Biochemist: The target is tRNA (guanine-N(7)-)-methyltransferase from Mycoplasmatota: MRLRNNKNAKLELESCENVIKNFPFKVEKNSTLEIGMGKGQMLIELAQKNPQKIFVGIEKYPTVALIAAKKAKKLELNNFFIIVDDVENALDFFEGTFDLIWLTFSDPWPKKRHYKRRLTYEKFLKIYSKILSENGLIKLKTDNDDFFQWTLESLEKNGLNIINKTSDLEKSEFAKDNVKTSYEQKFVSLGKNINFVEFSFKK

The starting minibinder is: SESERLIAEMERLQEVVRNEDAYQLLSVAVVHLRQAVANGLSPARIRKIQAKVRALIVQVRAQMRRDRAARQ

Computed backbone of the complex, before any changes:
Amino acid sequence: MRLRNNKNAKLELESCENVIKNFPFKVEKNSTLEIGMGKGQMLIELAQKNPQKIFVGIEKYPTVALIAAKKAKKLELNNFFIIVDDVENALDFFEGTFDLIWLTFSDPWPKKRHYKRRLTYEKFLKIYSKILSENGLIKLKTDNDDFFQWTLESLEKNGLNIINKTSDLEKSEFAKDNVKTSYEQKFVSLGKNINFVEFSFKK
Amino acid sequence: SESERLIAEMERLQEVVRNEDAYQLLSVAVVHLRQAVANGLSPARIRKIQAKVRALIVQVRAQMRRDRAARQ
């Protein structure tokens, strides 16, 4: 059942208007990338609010990506696109650079033997440095405090410029522009904080 | 092809258009039509997208004419 559903999702994605199949994809100025976009809740809302900007989401799981693709088709979005692949291959995806990259609720990989899988591990930061524009920003939000602290240390170790950070996104100046997912709304409703950091490669 | 002509026309407009919003909407339309062709969408769906692109081009050219008249 699960394997058959994944195979069916891959087949359906082949005909989806919003799924990128030809690489490299030329990145236009003022474009936003979300890595691990899930069902696309945040990125689709951003695309609806900003019809003059282009939004690209990476989601490696076909069944999840298909949910986003179907929603984008129903909404007739012309500025939202999906890459169904692993971000570790991202140097093959793009010609050009993004002005904003979102890392949203990525897997915290709590066991030390898995820390190299974290999306703020140095190999991923090197990938981001090649696909982020000179003045580009990376924004990260997470509900996992240990992952957040480790991330701040990883950013400092690798010489990144931390511009803004908070352990309570809801009570910060950044809450006003934050688009919450259903997961995020539920987490906050239980009285739990969301961590946020904004960083760049600019010196 | 008709899609290739429309893309080329939009990219040429981007070289001369002064309005930033128009430039960015042309960029969105170029990406959308290019992706629709690359993904092998049905001729009917591609024609629908082409019609929207033609409408955008008309709107952008009209705005450029208004902008030129306002400068004179």

Every structure and outcome we discuss is computed rather than measured.

The binder's Val31, in helix 2, rests against target Phe25, Glu28, Ile54 and Phe81. How would Val31→Leu change the interaction?

Structural biologist: It is predicted to weaken it. Leucine keeps the three hydrophobic partners but loses Glu28, so the shorter valine probably fits this patch better.

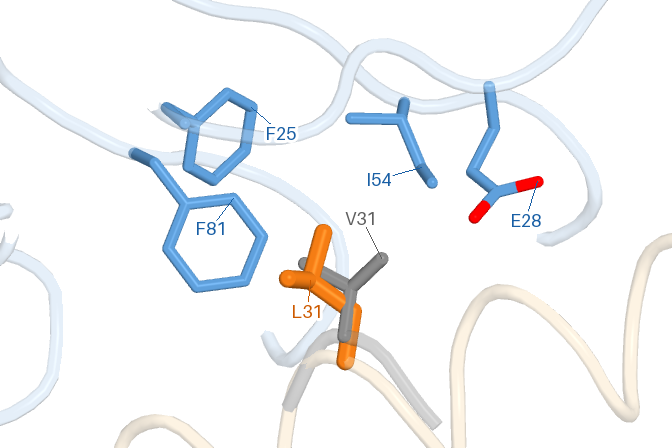
Binder Val31→Leu, with the old side chain gray, the new one orange, and target Phe25, Glu28, Ile54 and Phe81 blue. These views use one predicted model apiece and draw its polar contacts as dashes; only those that persist from model to model count as bonds in the text.

Biochemist: Gln24, in the same helix, touches target Gln52. Does Gln24→Ile make a weaker binder?

Structural biologist: Yes, far weaker in the prediction, with no reliable bound arrangement. A hydrophobic side chain that branches near the backbone may be hard to accommodate beside these polar residues.

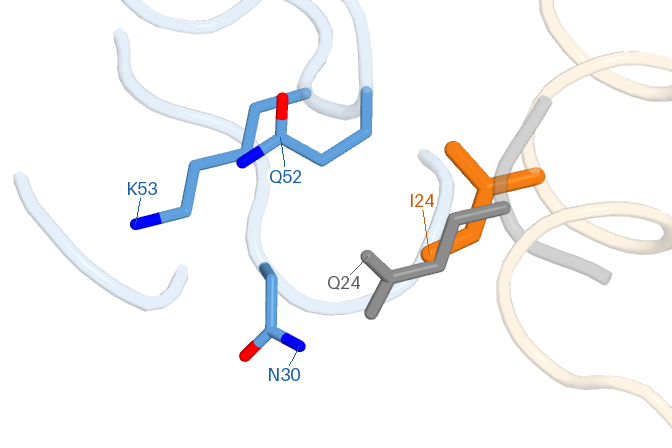
Binder Gln24→Ile with target Asn30, Gln52 and Lys53.

Biochemist: Asn39, late in helix 2, hydrogen-bonds to the target backbone at Cys16, Glu17 and Val19 and touches Lys21. Where does Asn39→Arg land relative to the template, our best design so far?

Structural biologist: Below it, as modelled. Arginine bonds to the target backbone at Glu14, Cys16 and Val19 and still touches Lys21, while binder Arg34 now sits near target Lys26. The shifted bonds or those like charges could be responsible.

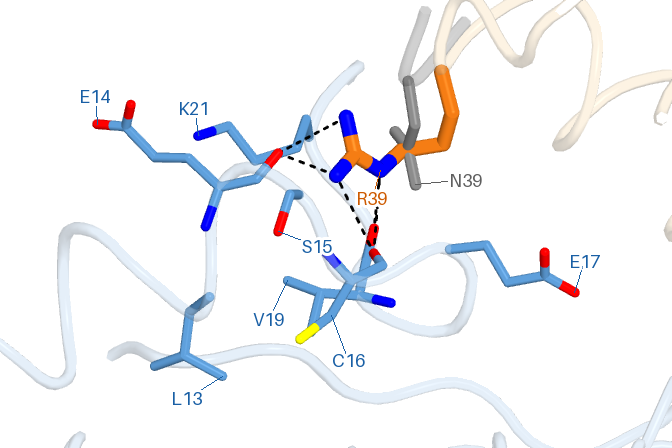
Binder Asn39→Arg with target Glu14, Cys16, Glu17, Val19 and Lys21.

Biochemist: Neighboring Ala38 touches target Asn22 and hydrogen-bonds to it through the backbone. Say whether Ala38→Leu raises binding.

Structural biologist: It is predicted to, and this variant becomes the template. Leucine lies against Asn22 without that hydrogen bond; its larger surface, I suspect, more than compensates.

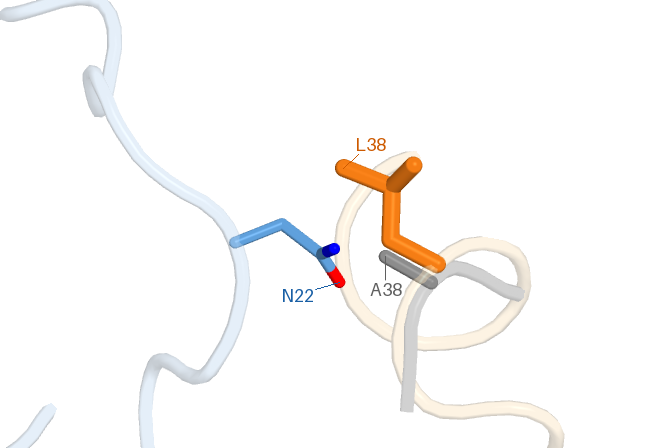
Binder Ala38→Leu with target Asn22.

Biochemist: Leu41, in the loop after helix 2, leans on target Glu17. Does Leu41→Glu hurt binding?

Structural biologist: No, predicted binding is essentially unchanged, so leucine stays. Glutamate still touches Glu17 despite their shared charge. Elsewhere, binder Ser27 gains a hydrogen bond to target Glu28, and binder Arg34 nears target Lys26. These effects may offset one another.

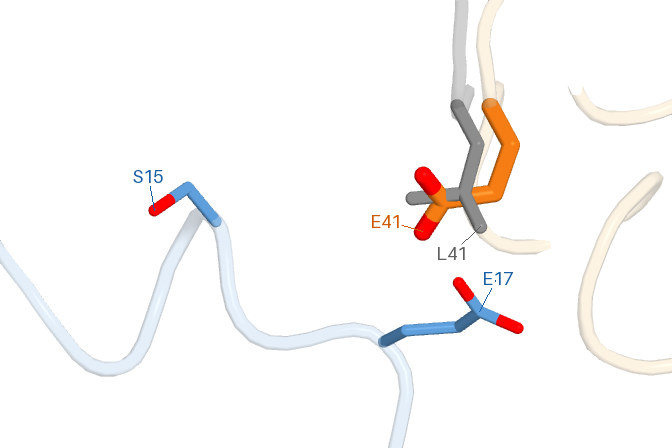
Binder Leu41→Glu with target Ser15 and Glu17.

Biochemist: In this template, Asn39 bonds to the target backbone at Glu17 and Val19 and touches Lys21. What would Asn39→Ser do to the interaction?

Structural biologist: It is expected to weaken it greatly. Serine trades those contacts for a bond to the backbone of target Cys16, and seems too short to bridge the loop as asparagine does.

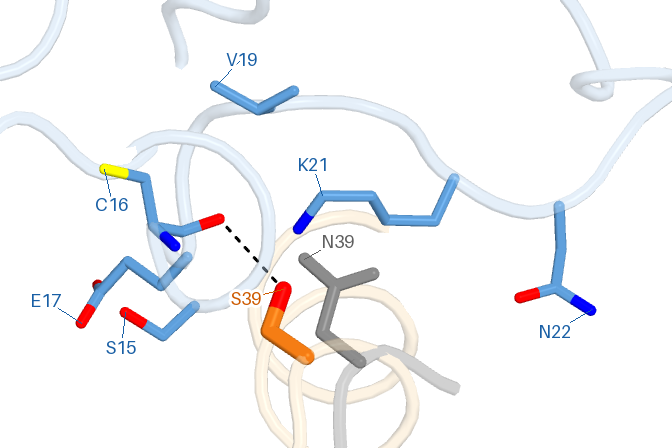
Binder Asn39→Ser with target Cys16, Glu17, Val19 and Lys21.

Biochemist: Does Asn39→Tyr, replacing that same backbone-bonding amide, make a weaker binder?

Structural biologist: Yes, much weaker by prediction. No dependable placement on the target emerges, so I can only infer that the ring is too bulky here.

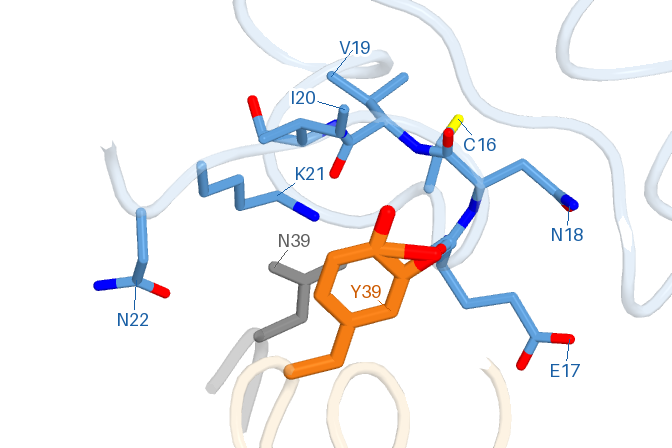
Binder Asn39→Tyr with target Cys16, Glu17, Val19 and Lys21.

Biochemist: Ser27, in helix 2, lies against target Glu28. Where does Ser27→Glu land relative to the template?

Structural biologist: Far below it in the predictions. The new carboxylate sits against Glu28, which loses its contact with binder Val31. Repulsion between the two acids is the likely cause.

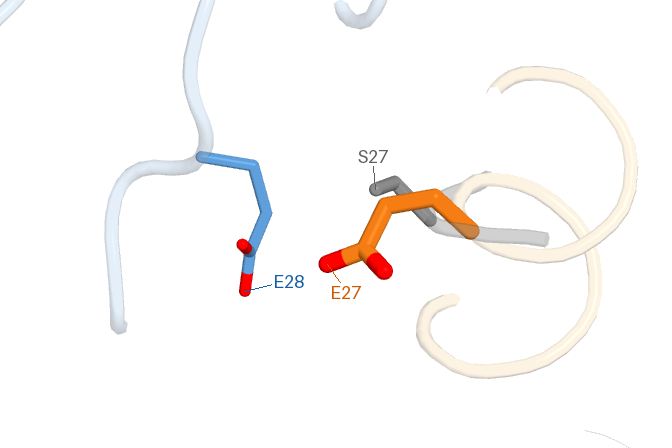
Binder Ser27→Glu with target Glu28.

Biochemist: Arg34, in helix 2, has no consistent target contact in this template. Does Arg34→Trp raise binding?

Structural biologist: It doesn't; it lowers predicted binding. Tryptophan finds no lasting partner either, so the contacts don't explain the loss.

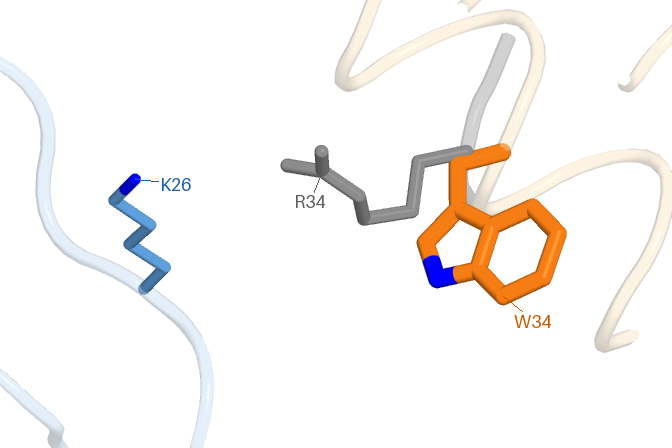
Binder Arg34→Trp with target Lys26.

Biochemist: His32, midway along helix 2, hydrogen-bonds to target Glu17 and touches Asn78. Does His32→Thr hurt?

Structural biologist: Yes, it hurts modelled binding. Threonine stays against Asn78 and bonds to its backbone, but lets go of Glu17. That loss apparently outweighs the gains, which also include binder Tyr23 meeting target Lys29 and binder Ser27 bonding to target Glu28.

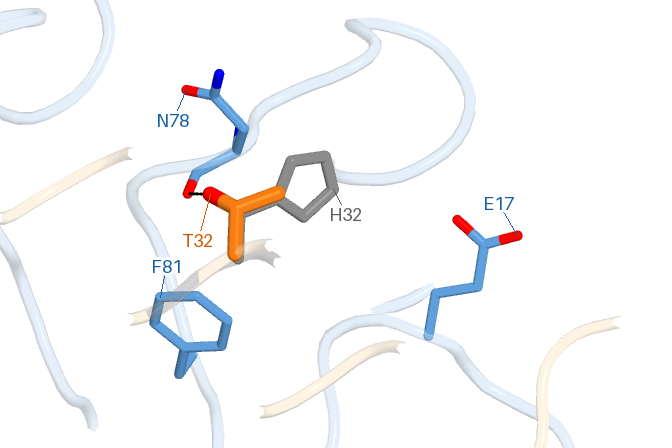
Binder His32→Thr with target Glu17, Asn78 and Phe81.

Biochemist: Back at Asn39, with its bonds to target Glu17 and Val19, how would Asn39→His change the interaction?

Structural biologist: It would weaken it, according to the prediction. Histidine keeps both backbone bonds and touches target Glu17 and Lys21. Binder Ser27 gains its bond to target Glu28, but binder His32 loses its bond to Glu17. Perhaps the ring disturbs that neighboring interaction.

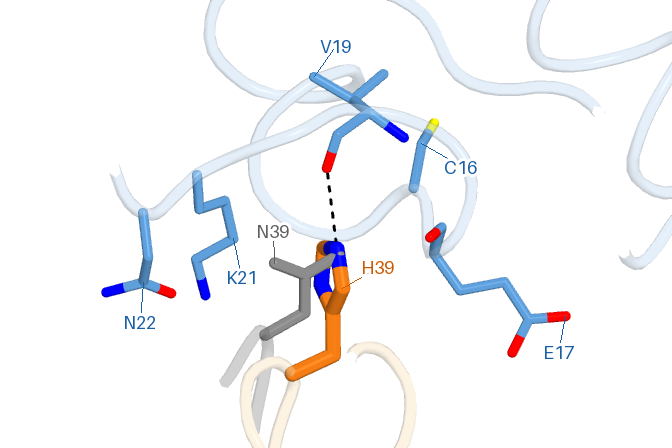
Binder Asn39→His with target Glu17, Val19 and Lys21.

Biochemist: Val28, in helix 2, nestles among target Gln52, Ile54, Asn78 and Asn79. Is the Val28→Ala variant a weaker binder?

Structural biologist: Yes, far weaker as computed, and its position on the target becomes uncertain. Removing two methyl groups probably leaves a gap in the middle of the interface.

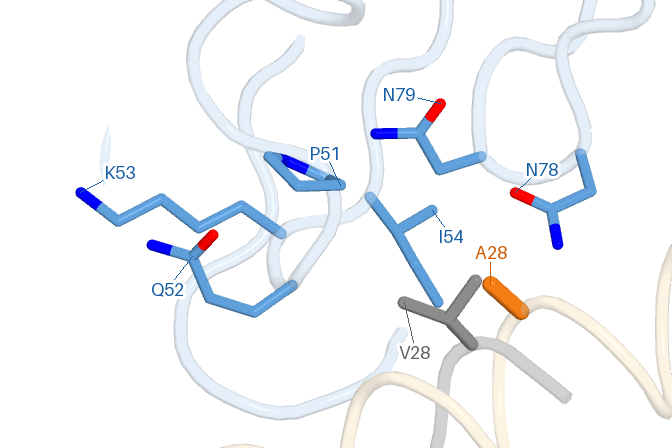
Binder Val28→Ala with target Gln52, Ile54, Asn78 and Asn79.

Biochemist: Glu11, over in helix 1, has no regular partner on the target. Where does Glu11→Arg land?

Structural biologist: Far above the template in the predictions, and it is carried forward. Arginine forms a salt bridge with target Glu28, and binder Ser27 hydrogen-bonds to the same residue. Offering this acid an opposite charge likely explains the gain, even though binder Arg34 comes near target Lys26.

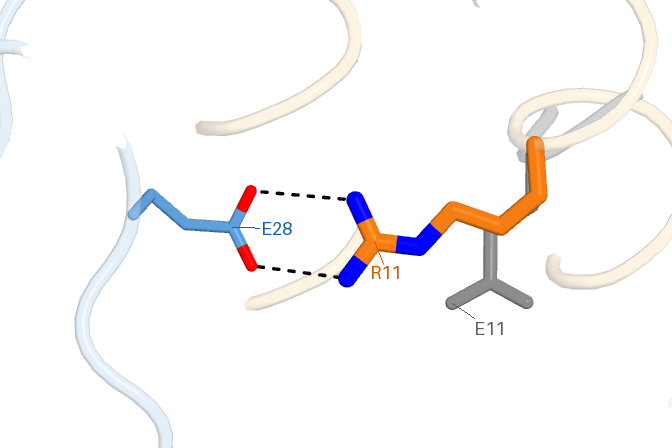
Binder Glu11→Arg with target Glu28.

Biochemist: Binder Gln24 still rests on target Gln52. Say whether Gln24→Gly raises binding.

Structural biologist: It does in the model, and the mutation joins the template. Glycine only grazes Gln52, but binder Tyr23 now meets target Lys29, and binder Val28 reaches target Lys53. Glycine usually costs helix stability, yet here it may let the helix settle closer. Limited room would also fit the isoleucine result.

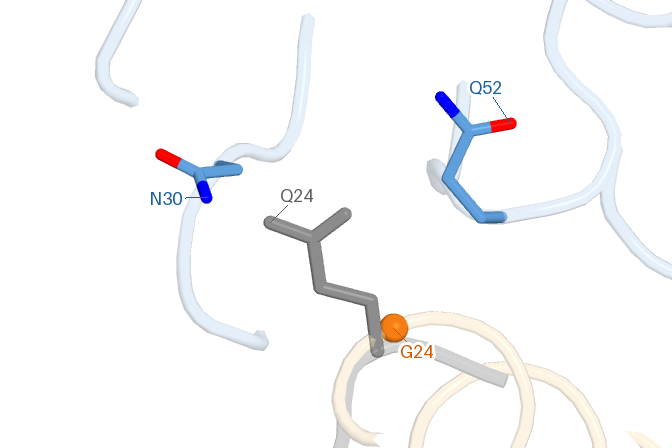
Binder Gln24→Gly with target Asn30 and Gln52.

Biochemist: Asp21, early in helix 2, just brushes target Gln52. Does Asp21→Lys hurt binding?

Structural biologist: No, computed binding is about the same, and aspartate stays. Lysine makes fuller contact with Gln52, but this edge position seems to contribute little with either charge.

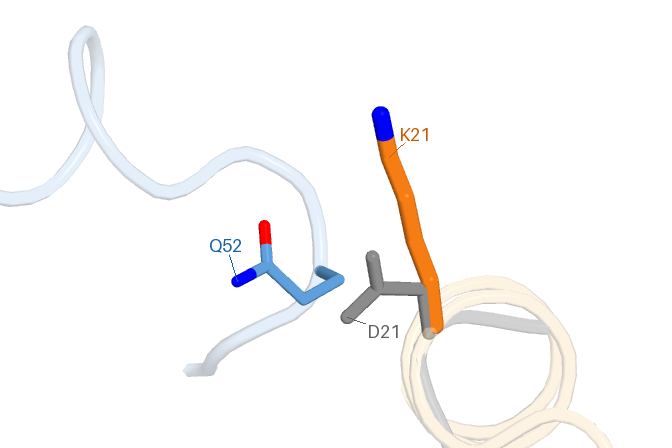
Binder Asp21→Lys with target Gln52.

Biochemist: Tyr23, in helix 2, now lies against target Lys29. How would Tyr23→Glu change the interaction?

Structural biologist: It likely wouldn't, going by the prediction. Glutamate hardly reaches Lys29 and forms no salt bridge, which suggests the tyrosine contact is dispensable.

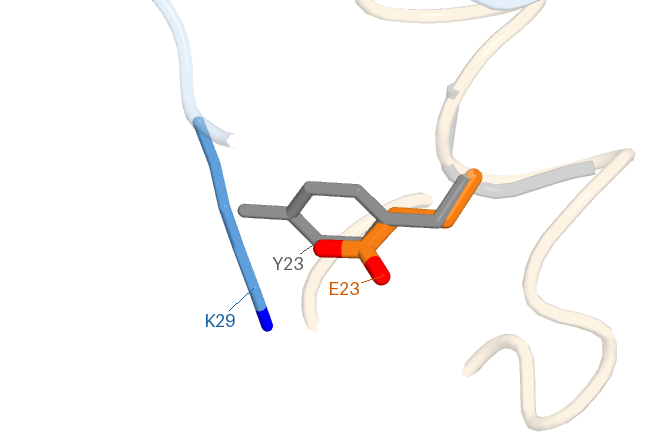
Binder Tyr23→Glu with target Lys29.

Biochemist: Does Tyr23→Trp, enlarging the ring beside target Lys29, make a weaker binder?

Structural biologist: Not weaker, just equivalent as modelled, so tyrosine remains. Tryptophan keeps the Lys29 contact, and binder Leu25 picks up target Pro51. Extra packing at this edge appears to matter little.

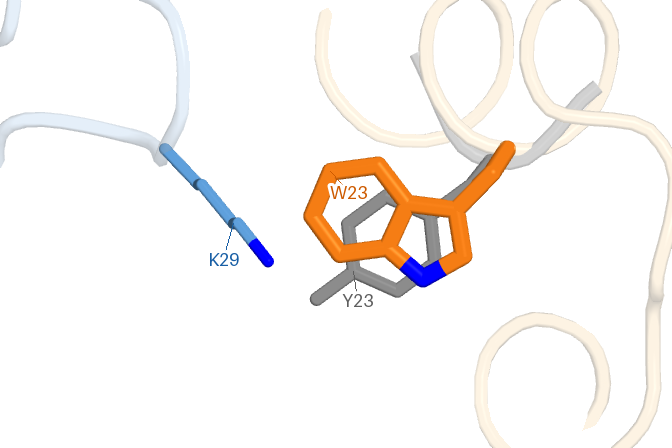
Binder Tyr23→Trp with target Lys29.

Biochemist: Leu41, in the binder's loop, still touches target Glu17. Where does Leu41→Gln land?

Structural biologist: On par in the predictions, leaving the template unchanged. Glutamine touches Glu17 too. Taken with the glutamate variant, this suggests the position needn't be hydrophobic.

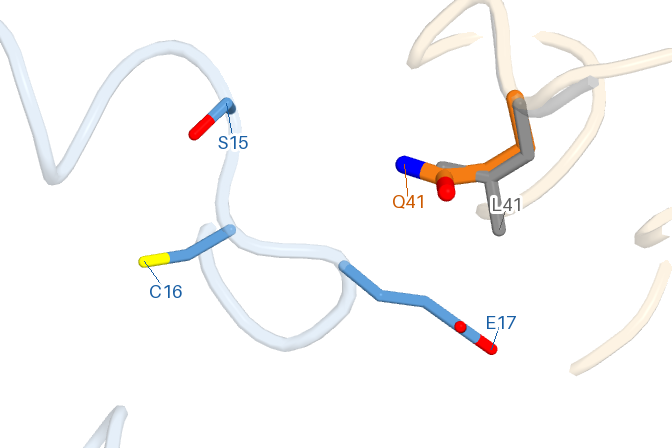
Binder Leu41→Gln with target Ser15, Cys16 and Glu17.

Biochemist: Which design is best overall?

Structural biologist: Glu11→Arg + Gln24→Gly + Ala38→Leu, which has a confidently modelled interface and is predicted to bind far better than the start. Its sequence is: SESERLIAEMRRLQEVVRNEDAYGLLSVAVVHLRQAVLNGLSPARIRKIQAKVRALIVQVRAQMRRDRAARQ

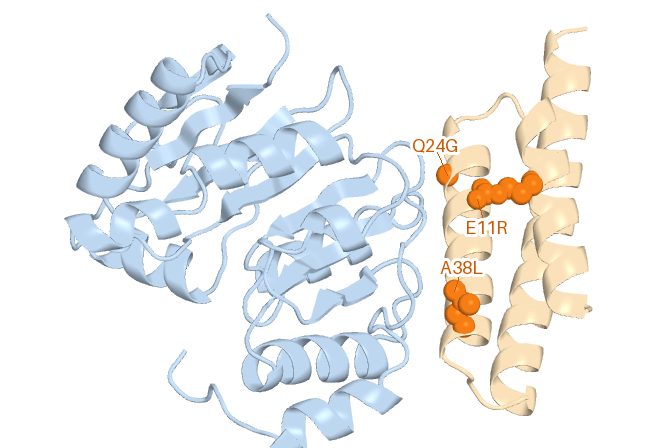
The final complex, with the target pale blue, the binder pale orange, and Glu11→Arg, Gln24→Gly and Ala38→Leu marked by orange spheres.

Biochemist: So what does this target want from a binder?

Structural biologist: The predictions favor an interface carried by helix 2, with compact hydrophobic side chains at its center. Binder Val28 and Val31 both meet target Ile54, and Val31 also covers target Phe25 and Phe81. Shrinking the first to alanine or lengthening the second to leucine is disfavored.

Around that center, they favor well-matched polar groups. Binder Asn39 bonds to the target's loop backbone and outperforms arginine, serine, tyrosine and histidine, while binder His32 bonds to target Glu17. Target Glu28 is best met by a positive residue at binder position 11 and a small hydrogen-bonding one at 27. Glycine is preferred at 24 and the larger leucine at 38.

They argue against an acid at binder position 27, isoleucine at 24 and, for unclear reasons, tryptophan at 34. Binder positions 21, 23 and 41 tolerate the mutations tried, with little change in predicted binding.